The target was a rhodanese domain-containing protein from Obtectomera.

Target sequence: MSILRTIIRKYSKMADPARVVKFYDMLKYIHEPTKVIIDVRNPDEFKEGNIPTSKNIPVGVIREALSMTEEVFKKTYLNEKPLESAEIIFYCKSGKRATVALEHALELGYSKSKVYIGSYDDWSTH

Starting minibinder sequence: SESFRKGLSALYLFAKGVFSEEQFQKVLSLIEEAAKSGGEAEGLEDVVHLIIYLLEPKHLQIFFEAMEKVDENTSYEEIEKIVREAVKKIKQ

All structures were modeled, and every effect on binding is a prediction drawn from them rather than a measurement.

## Variant 1: Val70

Mutating binder Val70 to His was predicted to diminish binding greatly. This loop valine had rested against target Leu4 and made a backbone hydrogen bond to target Ser2. The variant could not be placed reliably, but a larger, polar ring probably suited the aliphatic contact poorly. The starting design remained the baseline.

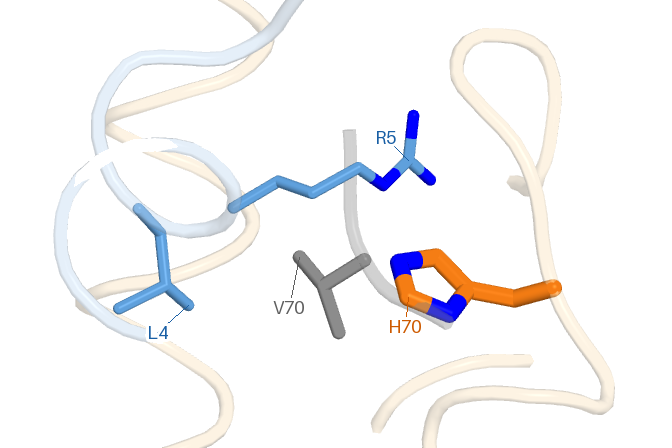
Val70 to His, overlaid on the baseline pose near target Leu4 and Arg5, with the old side chain gray, the new one orange and target residues blue. Throughout, dashed lines are the polar contacts of just the one model drawn; only those that persist from model to model count as bonds in the text.

## Variant 2: Glu45, Pro57, Phe64 and Lys69

Together, binder mutations Glu45 to Asn, Pro57 to Ser, Phe64 to Met and Lys69 to Gln underperformed in silico and were dropped. Glu45 had formed a salt bridge with target Lys10, which neutral asparagine could not reproduce, while Pro57 and Phe64 had supplied nonpolar packing. With the binding mode uncertain, no single mutation could be blamed.

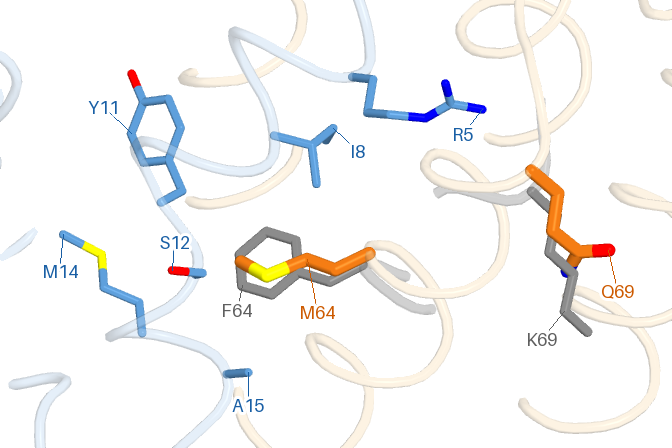
Phe64 to Met and Lys69 to Gln, with target Arg5, Ile8, Tyr11 and Met14.

## Variant 3: Lys58

Changing binder Lys58 to Glu left predicted binding essentially unchanged, and the baseline stood. Both side chains on helix 4 only grazed target Pro17, which may explain why reversing the charge mattered so little.

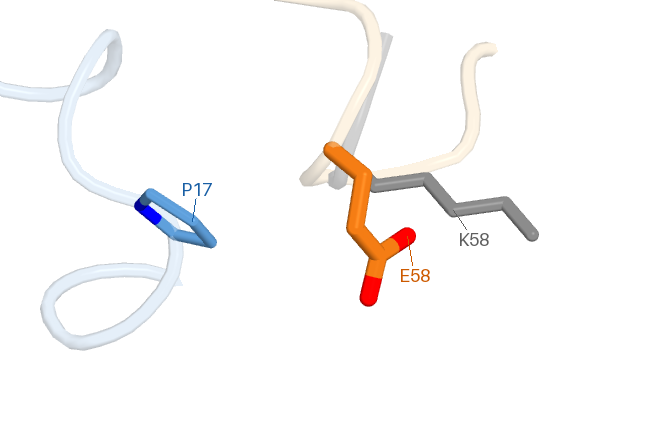
Lys58 to Glu beside target Pro17.

## Variant 4: Leu44

The binder with Leu44 mutated to Tyr underperformed severely in silico and was discarded. From helix 3, leucine had nestled against target Ile3, Leu4 and Ile7. No dependable complex emerged for tyrosine, whose bulk and hydroxyl group may have been hard to accommodate in this aliphatic cluster.

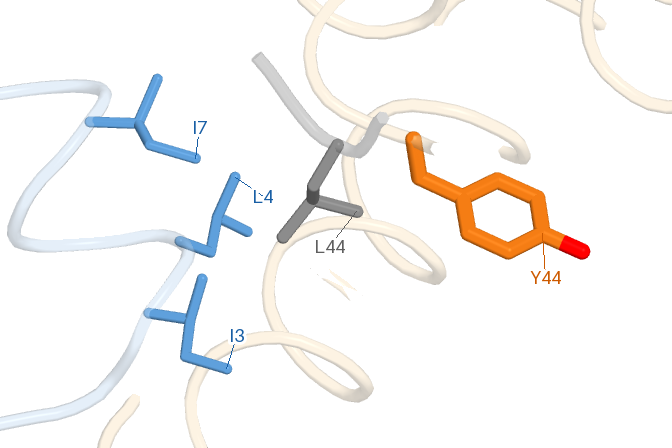
Leu44 to Tyr, overlaid on the baseline pose with target Ile3, Leu4 and Ile7.

## Variant 5: Pro57

Binder Pro57 to Trp was predicted to diminish binding and was not retained. Early in helix 4, proline had fitted against target Pro17, Val20 and Lys22. The variant's contacts were unresolved, although a large indole plausibly fitted less well than the compact, rigid proline ring.

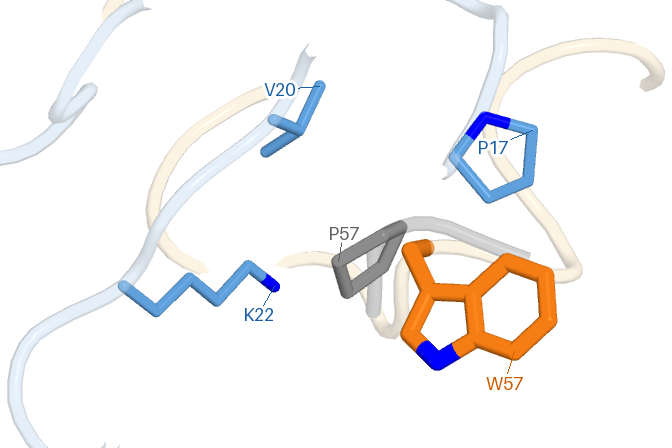
Pro57 to Trp among target Pro17, Val20 and Lys22.

## Variant 6: Glu68

Shortening binder Glu68 to Asp made no appreciable difference in silico, so glutamate stayed. Aspartate on helix 4 preserved the salt bridges to target Arg5 and Arg9 and the backbone hydrogen bond to Arg5. It no longer packed against Arg9, apparently at little cost.

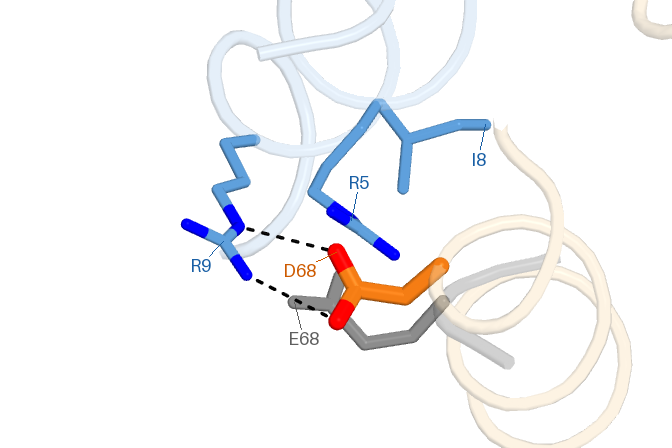
Glu68 to Asp with target Arg5, Ile8 and Arg9.

## Variant 7: Phe64

Mutation of binder Phe64 to Gly underperformed in silico and was set aside. The ring had reached from helix 4 across target Ile8, Tyr11, Ser12, Met14 and Ala15. The variant lacked a reliable pose; glycine presumably gave up this broad packing and may also have loosened the helix.

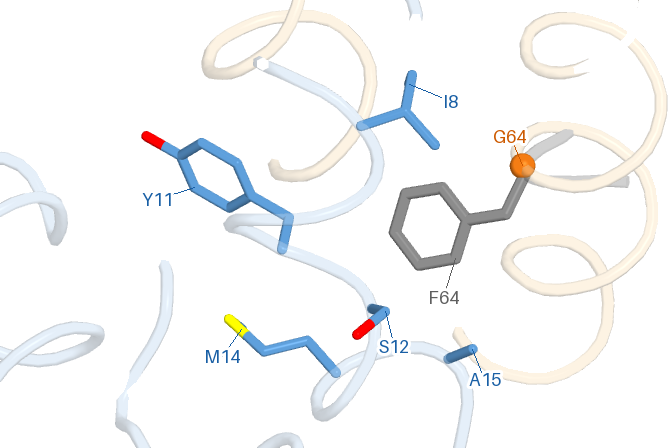
Phe64 to Gly facing target Ile8, Tyr11, Ser12, Met14 and Ala15.

## Variant 8: Phe64

Converting binder Phe64 to Glu was also predicted to diminish binding, leaving the baseline intact. Its placement was uncertain, but a carboxylate on the largely nonpolar patch around target Ile8 and Met14 would be expected to shed water with little compensation.

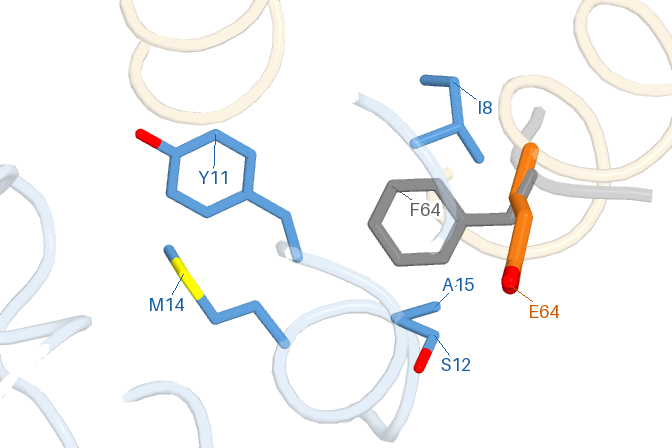
Phe64 to Glu with target Ile8, Tyr11, Ser12, Met14 and Ala15.

## Variant 9: His49, Tyr53, Leu60 and Val70

A binder combining His49 to Glu, Tyr53 to Lys, Leu60 to Phe and Val70 to Ala underperformed in silico and was not kept. His49 had hydrogen bonded to the backbone of target Ser94, and Tyr53 to target Asp122. Leu60 and Val70 had touched target Met14 and Leu4, respectively. These widely spread changes yielded no trustworthy complex, and their effects could not be separated.

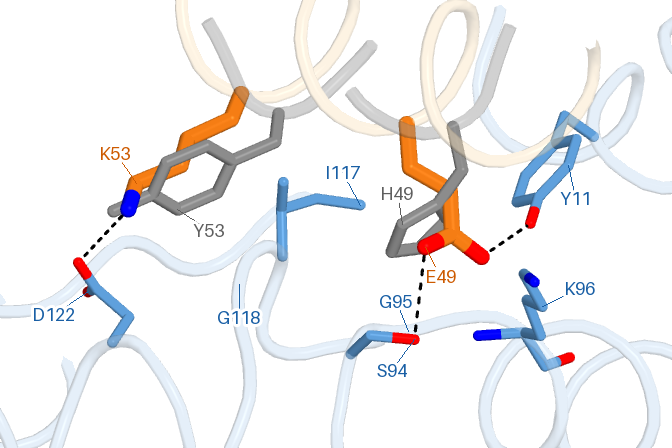
His49 to Glu and Tyr53 to Lys near target Ser94, Lys96, Ile117 and Asp122.

## Variant 10: Ile52, Tyr53, Lys58 and Met67

Binder mutations Ile52 to Phe, Tyr53 to Lys, Lys58 to Glu and Met67 to Leu were jointly predicted to diminish binding, and none was carried forward. Ile52 and Tyr53 had both leaned on target Ile117, and Met67 on target Leu4 and Ile8. Since Lys58 to Glu had been neutral alone, disturbed packing at the other positions seemed the likelier cause, though the new contacts were undetermined.

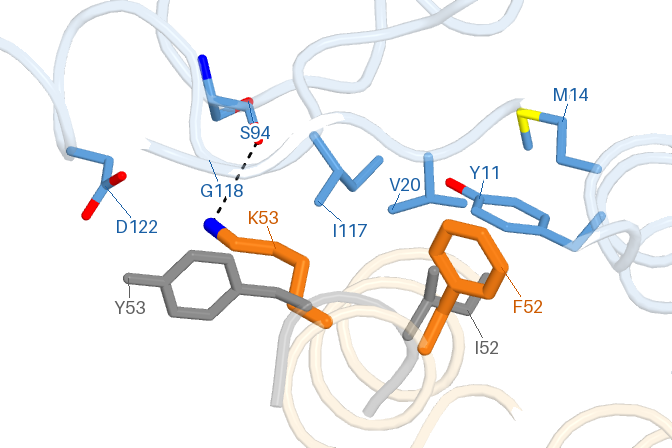
Tyr53 to Lys and Ile52 to Phe near target Tyr11, Ile117, Gly118 and Asp122.

## Variant 11: Phe64

Enlarging binder Phe64 to Trp underperformed in silico, so phenylalanine remained. Tryptophan kept an aromatic ring but gave no convincing arrangement on the target. Together with the glycine and glutamate results, this suggested that the patch between target Ile8 and Ala15 selected for size and shape as well as hydrophobicity.

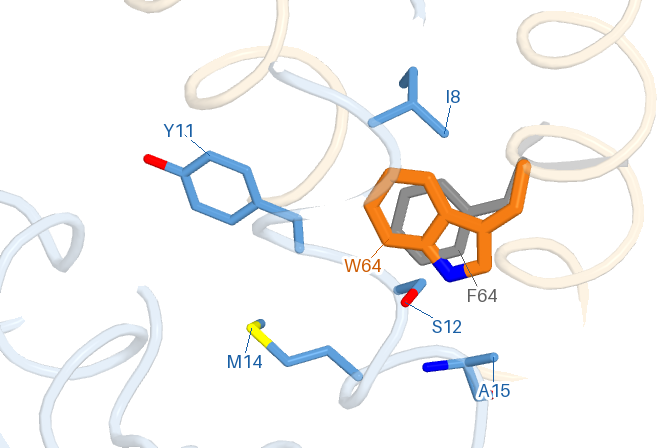
Phe64 to Trp against target Ile8, Tyr11, Ser12, Met14 and Ala15.

## Variant 12: His49

Mutating binder His49 to Met was predicted to boost binding greatly, and this variant became the baseline. On helix 3, histidine had hydrogen bonded to the backbone of target Ser94 and contacted target Ser94, Gly95, Lys96 and Ile117. Methionine kept the Gly95 and Lys96 contacts, gave up the others and reached target Tyr11. A flexible nonpolar chain beside that aromatic ring was apparently worth more than the hydrogen bond, perhaps because it was also easier to bury.

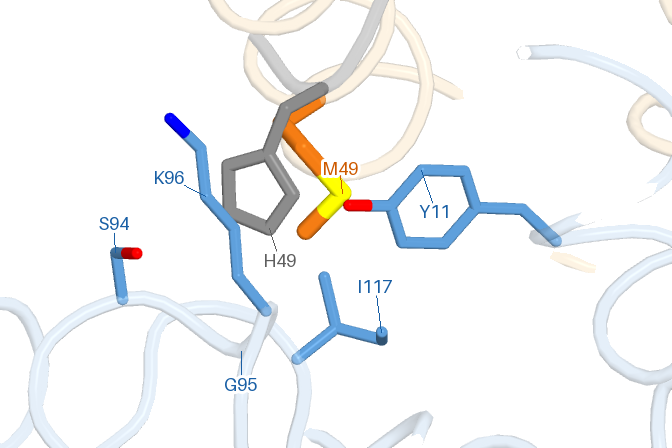
His49 to Met among target Tyr11, Ser94, Gly95, Lys96 and Ile117.

## Variant 13: Val70

Trimming binder Val70 to Ala underperformed the new baseline by a wide margin in silico and was rejected. No pose could be assigned with confidence, but alanine probably offered target Leu4 too little surface. As histidine had also fared badly, the site appeared to favor a medium-sized, branched hydrophobic residue.

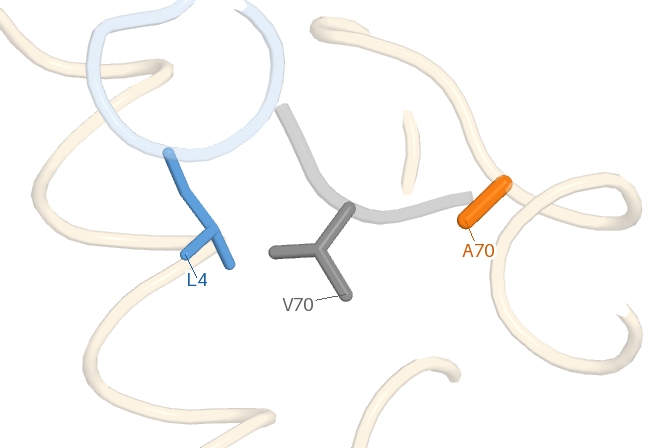
Val70 to Ala, overlaid on the baseline pose beside target Leu4.

## Variant 14: Ile52

Binder Ile52 to Leu was predicted to diminish binding sharply and was not adopted. Isoleucine on helix 3 had contacted both target Tyr11 and Ile117, whereas leucine's contacts could not be established. Because the two are isomers, the result pointed to the position of the side-chain branch as important for the fit.

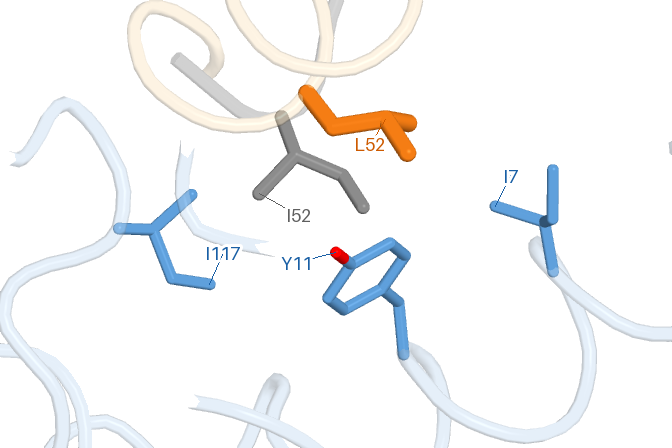
Ile52 to Leu with target Ile7, Tyr11 and Ile117.

## Variant 15: Leu60

With Leu60 mutated to Met, the binder roughly matched the baseline in silico, and leucine was retained. This helix 4 position exchanged a contact with target Met14 for one with target Ala15, seemingly an even trade between nonpolar partners.

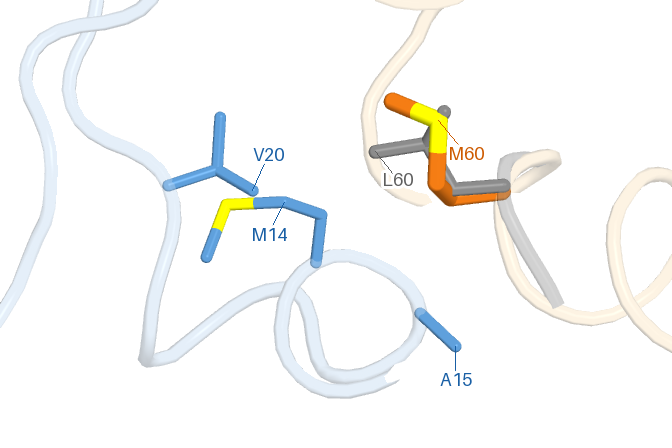
Leu60 to Met near target Met14, Ala15 and Val20.

## Variant 16: Glu45

Changing binder Glu45 to Tyr underperformed heavily in silico, and the baseline held. From helix 3, glutamate had paired with target Lys10, hydrogen bonded to target Tyr11 and lain against target Ile7, Tyr11 and Lys96. The variant's geometry was uncertain, but losing a negative charge near these lysines was a plausible cause, consistent with the earlier combination containing asparagine.

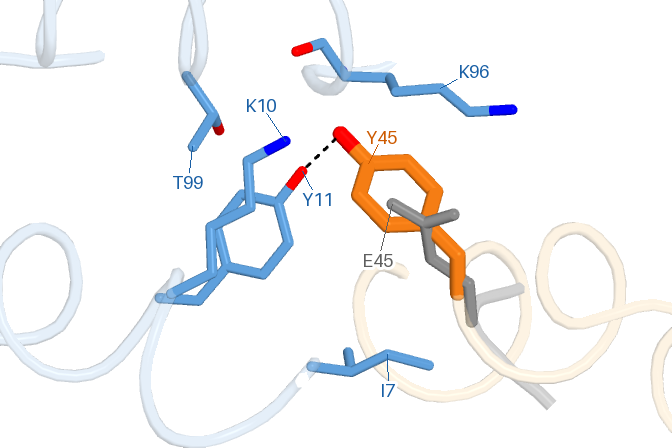
Glu45 to Tyr with target Ile7, Lys10, Tyr11, Lys96 and Thr99.

## Variant 17: Lys69

The binder mutation Lys69 to Glu outperformed in silico and joined Met49 in the baseline. Either residue on helix 4 only brushed target Arg5, so direct contacts did not explain the gain. Longer-range attraction to this positively charged stretch of the target was one possibility.

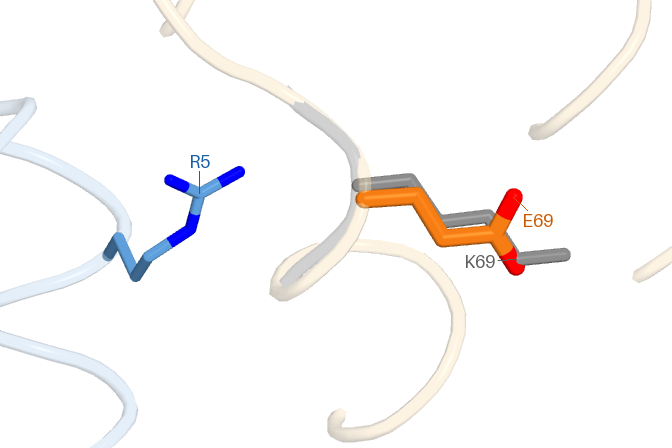
Lys69 to Glu beside target Arg5.

## Variant 18: Ser9, Gln61, Glu68 and Lys81

Introduced together, binder mutations Ser9 to Glu, Gln61 to Gly, Glu68 to Met and Lys81 to Arg were predicted to boost binding, and all entered the baseline. Met68 lost the salt bridge to target Arg9 but kept the backbone hydrogen bond to target Arg5, packed along both arginines and newly reached target Ile8. Binder Val48 also gained contact with Ile8, while binder Leu60 lost one that it had made with target Ala15 in the preceding baseline.

Binder positions 9 and 81, on helices 1 and 5, made no persistent target contact, and position 61 only skimmed Ala15. Fuller coverage of Ile8 may have helped, but no variant isolated the responsible mutation.

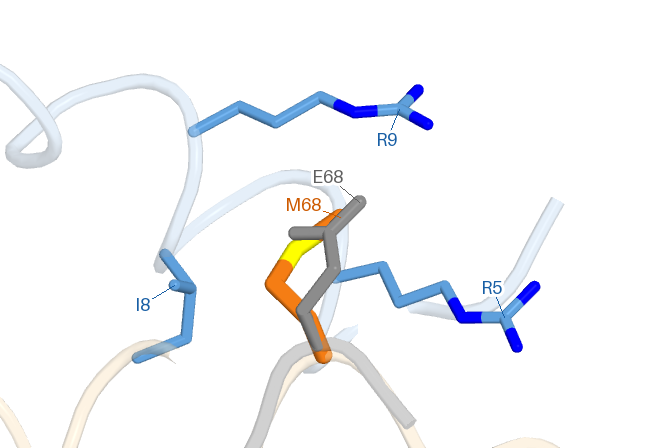
Glu68 to Met with target Arg5, Ile8 and Arg9.

## Variant 19: Met49

Mutating binder Met49 to Pro was predicted to diminish binding greatly, so methionine stayed. Proline still touched target Tyr11 but lost target Gly95 and Lys96. Binder Glu45 also lost its hydrogen bond to Tyr11 and its packing against Tyr11 and Lys96. New contacts from binder Val48, Ile52 and Leu60 to target Tyr11, Met14 and Val20, respectively, did not compensate. Proline, which lacks a backbone amide hydrogen, probably distorted helix 3.

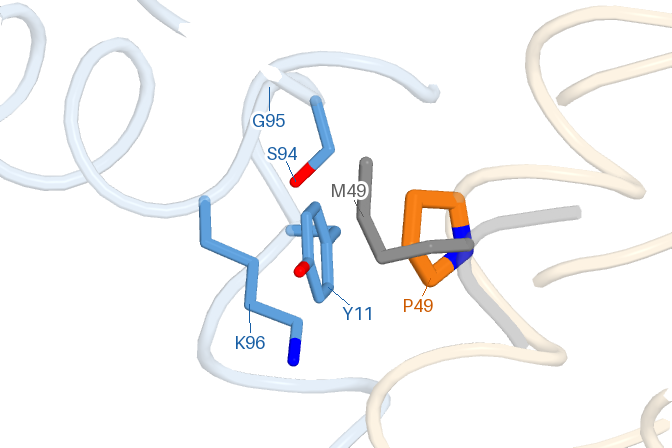
Met49 to Pro with target Tyr11, Ser94, Gly95 and Lys96.

## The resulting design and the target's preferences

The best design was variant 18, which far outperformed the starting binder in silico. It carried Ser9 to Glu, His49 to Met, Gln61 to Gly, Glu68 to Met, Lys69 to Glu and Lys81 to Arg, and its interface was modeled with confidence.

Final sequence: SESFRKGLEALYLFAKGVFSEEQFQKVLSLIEEAAKSGGEAEGLEDVVMLIIYLLEPKHLGIFFEAMMEVDENTSYEEIERIVREAVKKIKQ

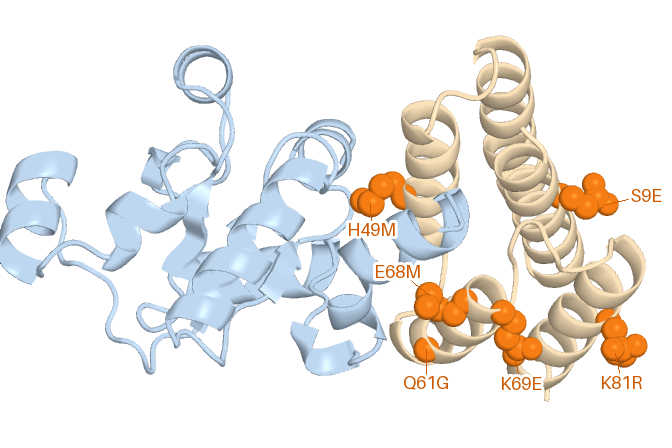
The final complex, with the target pale blue, the binder pale orange and side chains that differ from the start shown as orange spheres.

The predictions favored a closely fitted hydrophobic face, built mainly from binder helices 3 and 4, along the target's N-terminal helix. On the binder, this meant branched aliphatic Leu44 and Val70 against target Leu4, Ile52 against target Tyr11 and Ile117, aromatic Phe64 across target Ile8 to Ala15, and compact Pro57 by target Val20. Flexible, nonpolar Met49, reaching target Tyr11 and Lys96, gave the clearest predicted gain.

Around this core, the models favored acidic binder residues at position 45, paired with target Lys10, and at position 69, near target Arg5. Binder position 68 accepted aspartate or, alongside other mutations, methionine, while positions 58 and 60 tolerated glutamate and methionine, respectively. Binder Tyr53 kept its hydrogen bond to target Asp122 but was never mutated alone. The predictions argued against bulkier rings at binder positions 44, 57, 64 and 70, truncation at 64 or 70, an acid at 64, tyrosine in place of the acid at 45, proline at 49, and even a shifted branch at 52.